Designing a minibinder against bacterial deoxyuridine 5'-triphosphate nucleotidohydrolase

The target was a bacterial deoxyuridine 5'-triphosphate nucleotidohydrolase, with this sequence: MNVEIVNKSSNPNPSYKTEGSSGLDLRASLINDIIIEPNQRVAIPTGIYLQLPEILEAQVRPRSGLALKDGITVLNTPGTIDSDYRGEISVILINLSNKSFKISNGDRIAQIVIARVEKITWDNIQILQKTERGEGGFGSTGKK

The starting design was this minibinder: MESVLDQLIEALRKGGNFVHAAAGASVTVMPGLDPEWYTIIFIDKDGNIHRFRASKEELFEVLKEFREEYGDVPDEVFVETLLRLFKEKFREER

None of these binders was made or tested, and every structure and binding effect described here is a computed prediction.

We began with arginine in place of Lys64, in the binder's second helix, and the predicted outlook for binding was neutral. Neither side chain made steady contact with the target, and the swap preserved the positive charge. The starting design remained the template, the best design so far and the basis for the next candidate.

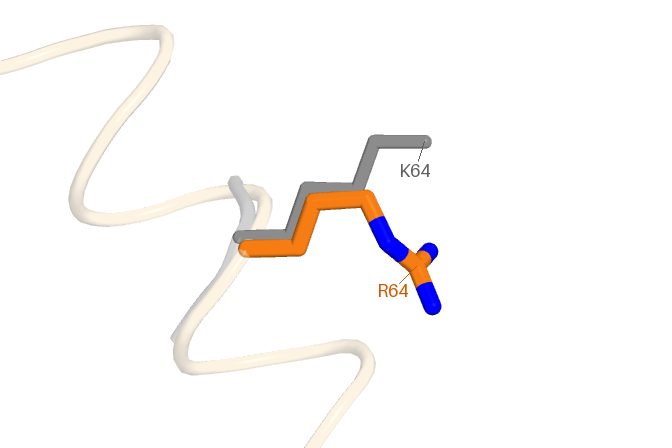
Arginine in place of the binder's Lys64, with no target residue close enough to draw, in the close-up colours of gray for the old side chain, orange for the new and blue for the target. Each close-up shows one of several predicted models, with close polar atoms joined by dashes; some don't hold up in repeat predictions, and the text doesn't count them.

Following two mutations, glycine in place of Ala22 and lysine in place of Pro31, the modelled complex showed impaired binding. Position 22, in the binder's first strand, only grazed the target's Gln40 either way, and position 31, in the second strand, kept its backbone hydrogen bond to the target's Tyr49. Elsewhere, the binder's Asn17 and Gly32 lost hydrogen bonds to the target's Ser29 and Lys8, respectively. Both mutations allow more backbone flexibility, so either might have loosened the binding surface. Neither was kept.

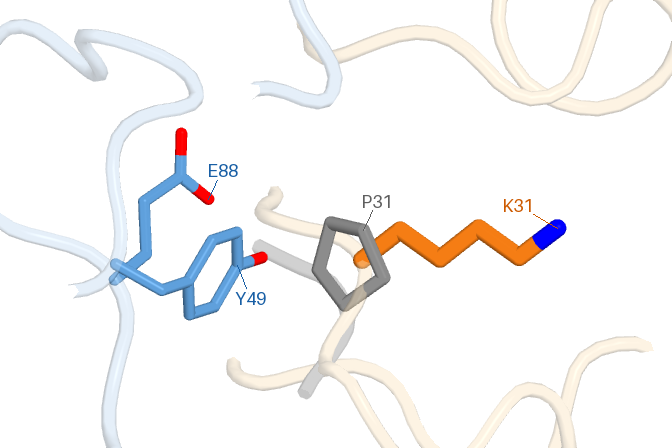
Lysine in place of the binder's Pro31, with the target's Tyr49 and Glu88.

Arginine in place of Gln7, in the first helix, seemed not to matter for predicted binding. The glutamine's hydrogen bond to the target's Asn32 disappeared, while the backbone of the binder's Leu33 gained one to the target's Lys8. These changes may have offset each other, or both may have been minor. The template stood.

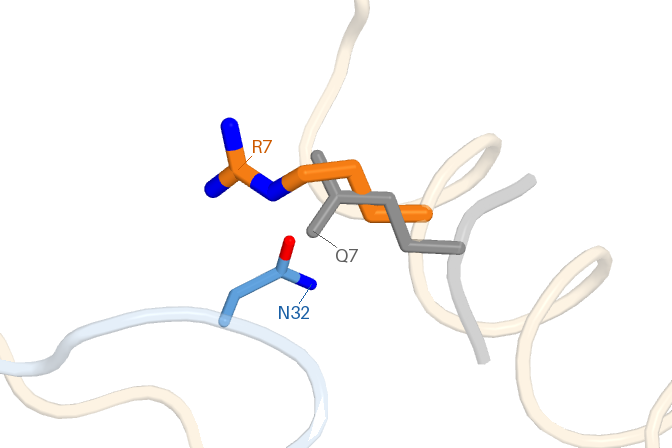
Arginine in place of the binder's Gln7, with the target's Asn32.

It seemed that isoleucine in place of Thr28, in the second strand, left predicted affinity lower. Threonine had packed against the target's Ala43 and Pro45 and hydrogen-bonded to the backbone of Ala43. Isoleucine kept the packing but had no hydroxyl for that bond. The binder's Ala21 gained contact with the target's Val42, but its Met30 came away from Pro45 and Ser90. The missing hydroxyl and the extra bulk could both have counted, and threonine stayed.

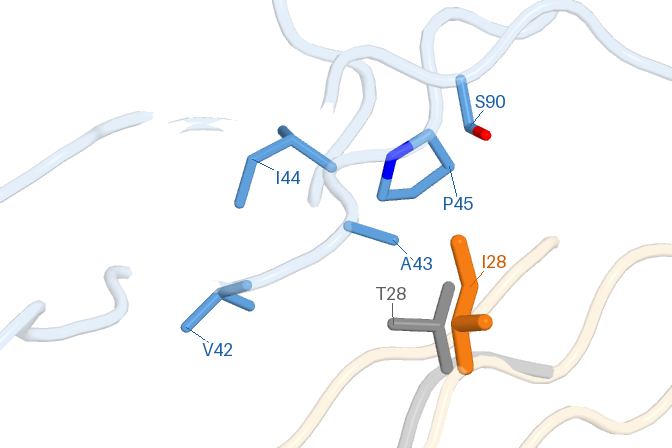
Isoleucine in place of the binder's Thr28, with the target's Val42, Ala43, Ile44, Pro45 and Ser90.

With aspartate in place of Gly32, in the loop after the second strand, predicted binding was about the same as for the template. Glycine's backbone hydrogen bond to the target's Lys8 gave way to glancing contact with Lys8 and Tyr49. The new negative charge formed no salt bridge, and the candidate was set aside.

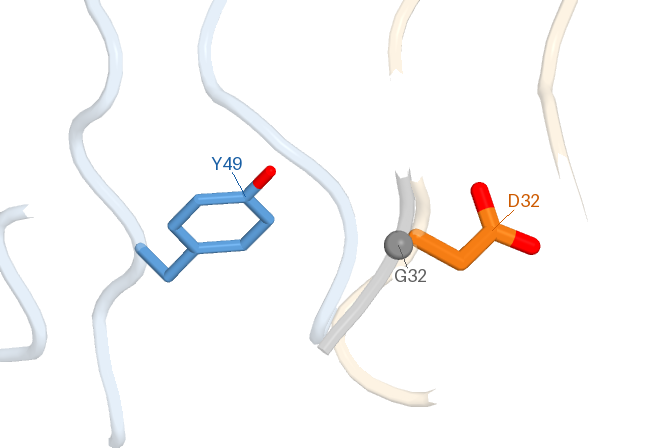
Aspartate in place of the binder's Gly32, with the target's Tyr49.

When glutamate was introduced in place of Pro35, farther along that loop, the computed verdict was improvement. Proline had made no steady contact, whereas glutamate lay against the target's Lys8 and formed a salt bridge with it. Its length and negative charge appeared well suited to reaching the lysine's amino group. This candidate became the template.

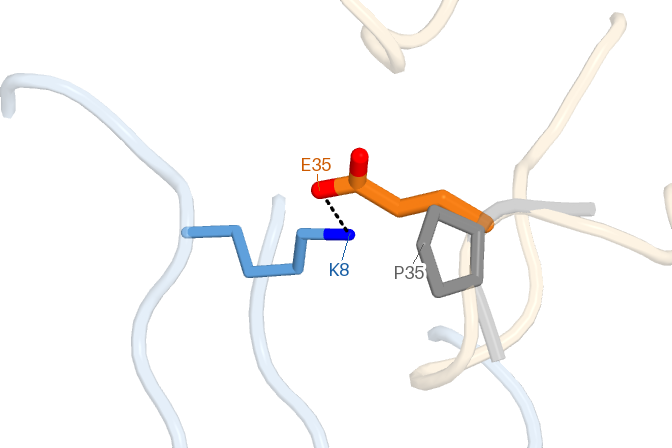
Glutamate in place of the binder's Pro35, with the target's Lys8.

For methionine in place of Val19 together with isoleucine in place of Ser26, the predicted outlook was strongly negative. Valine, in the first strand, had rested on the target's Leu30, Ile34 and Pro45, and methionine traded Pro45 for Val42 and Ile44. In the second strand, isoleucine added the target's Gln40 to the serine's contact with Val42. Meanwhile, the binder's Ala25 lost its backbone hydrogen bond to Gln40, and Thr28 stopped packing against Ala43. The larger side chains may have pushed the surfaces apart, though neither could be blamed individually. Both were dropped.

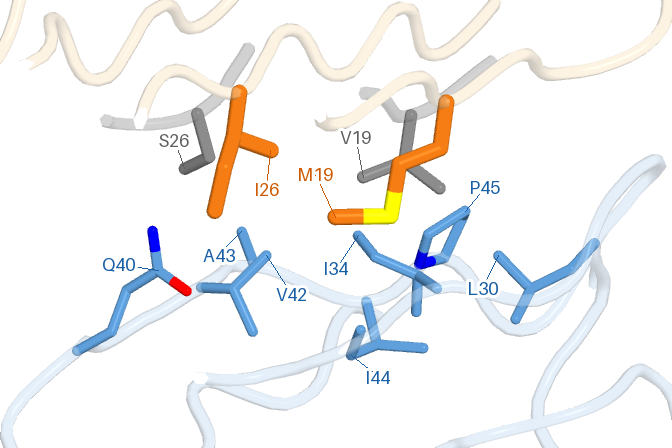
Methionine and isoleucine in place of the binder's Val19 and Ser26, with target residues including Leu30, Ile34, Gln40, Val42 and Pro45.

After serine was put in place of Ala11 and leucine in place of Ala54, the modelled complex showed essentially unchanged binding. Position 11, in the first helix, just brushed the target's Ile31 with either residue, and position 54, in the fourth strand, had no steady contact before or after. The template was retained.

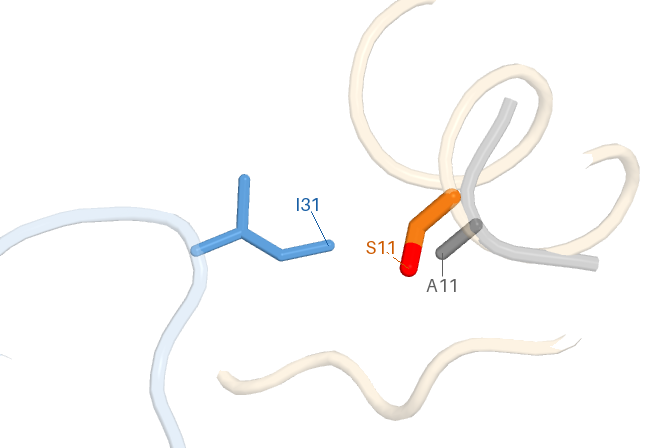
Serine in place of the binder's Ala11, with the target's Ile31.

Aspartate in place of Gly32, now paired with valine in place of Leu33, seemed to help predicted binding. In this template, position 32 only skimmed the target's Lys8 and Tyr49, as glycine or as aspartate. Valine preserved the leucine's hydrophobic packing on the target's Val6 and Tyr49 and added a backbone hydrogen bond to Lys8, although the binder's Ala25 lost its bond to Gln40. The shorter side chain may have let the loop settle closer. Aspartate alone had been neutral on the earlier template, which hinted at valine as the cause, but valine was never tried alone. Both mutations entered the template.

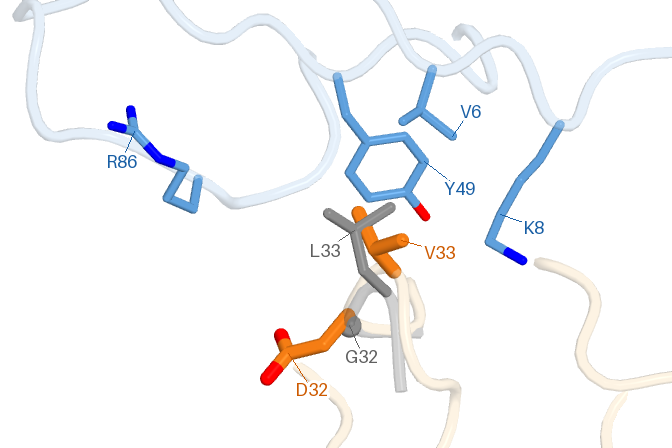
Valine and aspartate in place of the binder's Leu33 and Gly32, with the target's Val6, Lys8, Tyr49 and Arg86.

Phenylalanine in place of Met30, in the second strand, appeared to leave predicted affinity lower. Methionine had stretched across the target's Pro45, Glu88 and Ser90, and the ring reached only Glu88 and Ser90. A flexible chain probably followed this surface better than a rigid aromatic group, and methionine stayed.

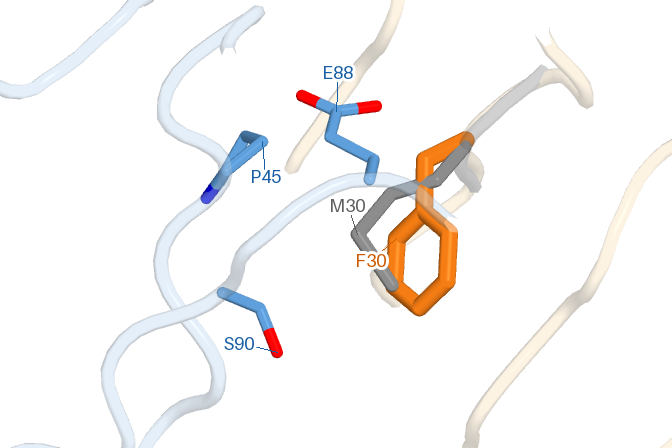
Phenylalanine in place of the binder's Met30, with the target's Pro45, Glu88 and Ser90.

With phenylalanine in place of Ala11 and leucine in place of Val19, predicted binding was weaker than for the template. Phenylalanine turned a faint contact with the target's Ile31 into real packing, and leucine added the target's Val42 and Ile44 to everything valine had touched. The contacts therefore did not explain the result, though crowding was a possibility. More contact did not guarantee a better design, and neither mutation was kept.

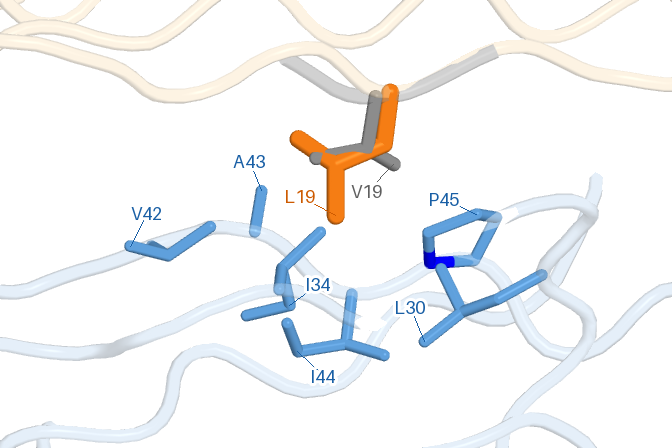
Leucine in place of the binder's Val19, with target residues including Leu30, Ile34, Val42, Ile44 and Pro45.

When methionine went in place of Thr28, the computed verdict was impairment. Its longer side chain extended the packing to the target's Ile44 and Ser90, but the hydrogen bond to the Ala43 backbone was gone, and the binder's Ser26 lost contact with Val42. As with isoleucine, added hydrophobic surface apparently could not replace a small residue bearing a hydroxyl. The template was unchanged.

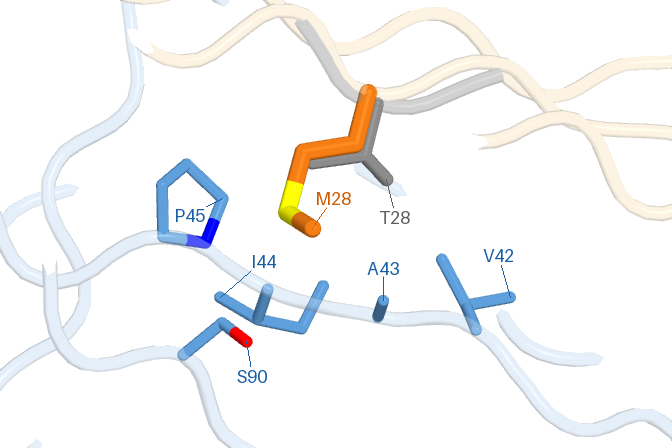
Methionine in place of the binder's Thr28, with the target's Ala43, Ile44, Pro45 and Ser90.

For isoleucine in place of Thr28 combined with glutamate in place of Asp32, the predicted outlook was far worse. Isoleucine packed on the target's Ala43, Ile44 and Pro45 without the hydrogen bond. The binder's Met30 again left Pro45 and Ser90, and its Val19 left Leu30. Glutamate, like aspartate, hardly touched the target's Lys8 and Tyr49. Isoleucine's earlier showing made it the likelier cause, but glutamate may have deepened the loss. Both were discarded.

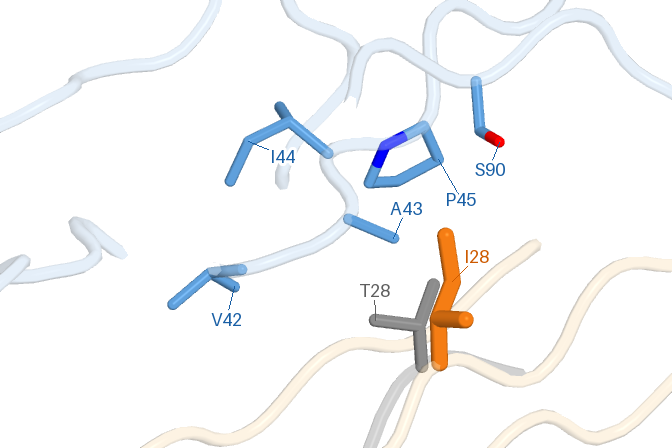
Isoleucine in place of the binder's Thr28, with the target's Val42, Ala43, Ile44, Pro45 and Ser90.

Following isoleucine in place of Asn17 and methionine in place of Ile43, predicted binding was severely impaired. In the template, the binder's Asn17 sat in a loop, packing on the target's Pro45 and hydrogen-bonding to Glu88 and the backbone of Ser29. The binder's Ile43, in the third strand, rested against the target's Arg41. The candidate could not be placed reliably on the target, so its contacts were unknown. Losing the asparagine's amide was a plausible cause, but the two mutations were never separated, and neither went forward.

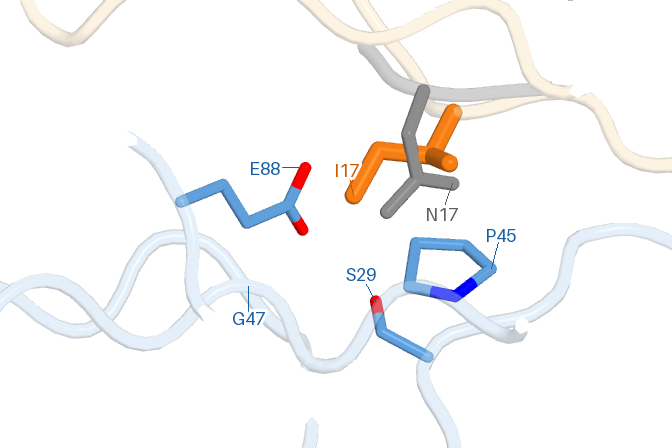
Isoleucine in place of the binder's Asn17, with the target's Ser29, Pro45, Gly47 and Glu88.

Isoleucine in place of Ala21, along with alanine in place of Gly24, seemed to hurt predicted binding. In the first strand, Ala21 had lightly touched the target's Ile35, Gln40 and Val42, whereas isoleucine packed against Ile34, Gln40 and Val42. Position 24 stayed at the fringe of Gln40. The contacts offered no clear explanation, though the isoleucine may have been too bulky, or the loop may have needed glycine to turn. The template stood.

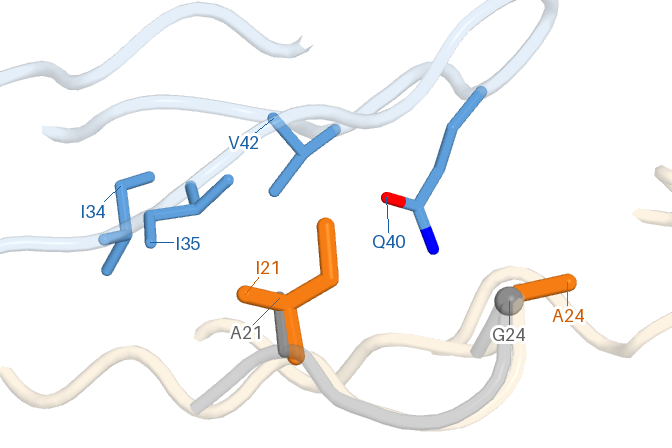
Isoleucine and alanine in place of the binder's Ala21 and Gly24, with the target's Ile34, Ile35, Gln40 and Val42.

It seemed that proline in place of Glu35, a return to the starting residue, left predicted affinity lower. The salt bridge to the target's Lys8 dwindled to a slight touch, and a new backbone hydrogen bond from the binder's Asp32 to that lysine did not appear to compensate. This reversal supported the value of the charge pair, and glutamate stayed.

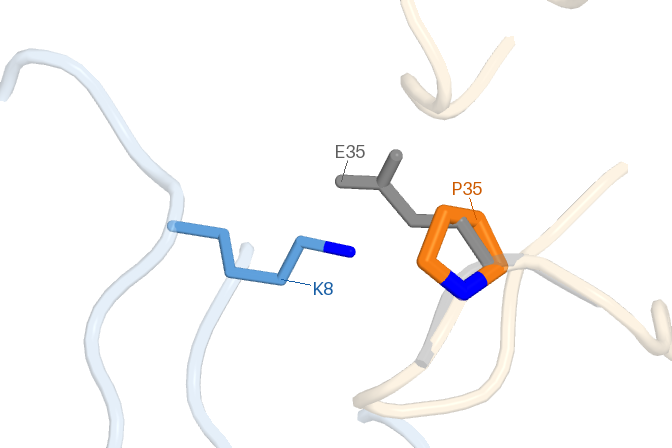
Proline in place of the binder's Glu35, with the target's Lys8.

With proline in place of Val33 and serine in place of Asp46, predicted binding was weaker than for the template. Proline kept the backbone hydrogen bond to the target's Lys8 and the packing on Tyr49, but exchanged Val6 for Arg86. The binder's Val19 also lost the target's Leu30. Position 46, in another loop, made no steady contact either way, so the lost hydrophobic packing was the more likely explanation, though an unproven one. Neither mutation was adopted.

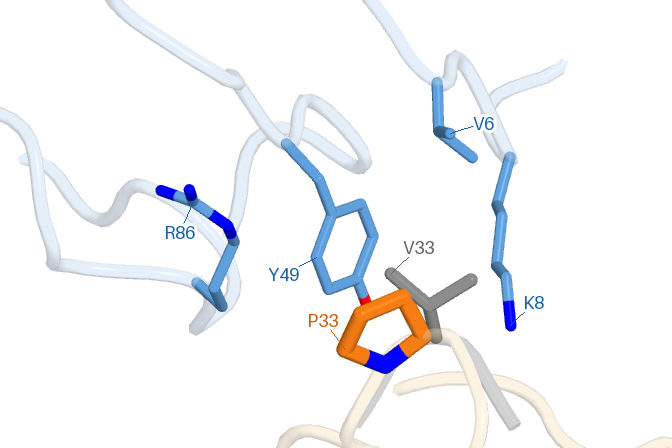
Proline in place of the binder's Val33, with the target's Val6, Lys8, Tyr49 and Arg86.

When leucine was introduced in place of Val19 and glutamate in place of Thr28, the computed verdict was a large impairment. Leucine again spread onto the target's Val42 and Ile44. Glutamate lost the threonine's hydrogen bond and packing, and scarcely reached Ala43. The binder's Ala21 gained a backbone hydrogen bond with the target's Ile35, but both Asn17 and Met30 came away from Pro45. A charged group probably suited this largely nonpolar patch poorly, although leucine may have shared the blame. Both were dropped.

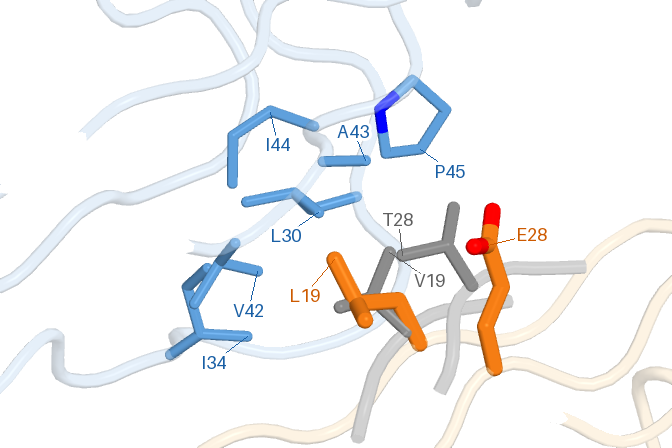
Leucine and glutamate in place of the binder's Val19 and Thr28, with target residues including Leu30, Ile34, Ala43 and Pro45.

For asparagine in place of Thr28, the predicted outlook was strongly negative. Asparagine kept the hydrogen bond to the target's Ala43 backbone but lost the packing on Ala43 and Pro45. The binder shifted on the target, making some new contacts while Val19 left Leu30 and Ile34 and Met30 left Pro45. The hydrogen bond alone was apparently not enough, and threonine stayed.

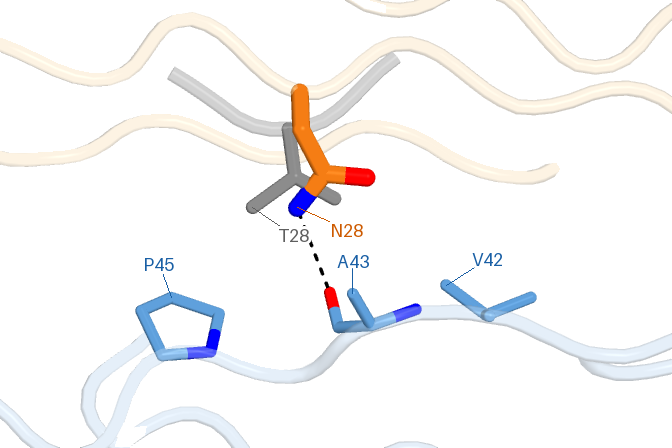
Asparagine in place of the binder's Thr28, with the target's Val42, Ala43 and Pro45.

The best design overall carried aspartate in place of Gly32, valine in place of Leu33 and glutamate in place of Pro35. It had a confidently modelled interface and was predicted to bind far better than the starting design. This was its sequence: MESVLDQLIEALRKGGNFVHAAAGASVTVMPDVDEEWYTIIFIDKDGNIHRFRASKEELFEVLKEFREEYGDVPDEVFVETLLRLFKEKFREER

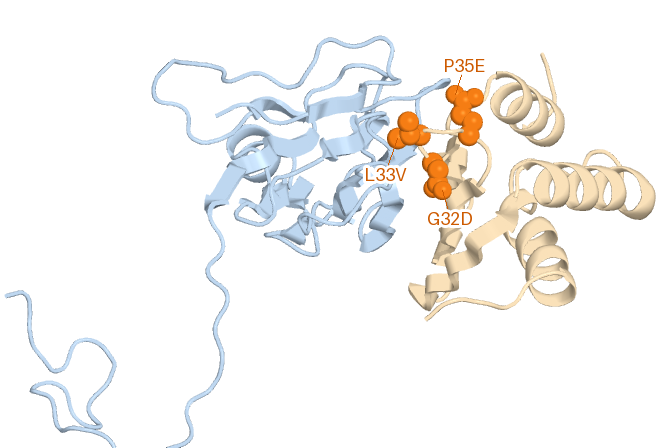
The whole final complex, with the target pale blue, the binder pale orange and the side chains that differ from the start shown as orange spheres.

So what did this target want from a binder? The predictions favored a close fit around the target's Pro45, supplied by the binder's Asn17, Val19, Thr28 and Met30. The clearest preference was for threonine at 28, which offered both a hydroxyl for the Ala43 backbone and compact packing, while every replacement tried lost at least one of these. Flexible methionine was favored over phenylalanine at 30. A small hydrophobic residue at 19 and a hydrogen-bonding amide at 17 also looked preferable, though those positions were only changed alongside others.

The predicted gains came from the loop facing the target's Lys8. There, the models favored glutamate at 35 for a salt bridge and, less certainly, valine at 33, beside Asp32, to cover the target's Val6 and Tyr49 while its backbone bonded to Lys8. They argued against proline at 35 and against larger or charged residues at 28, and, on the evidence of paired mutations, against proline at 33 and extra bulk at 19, 21 and 26, even where that bulk touched more of the target.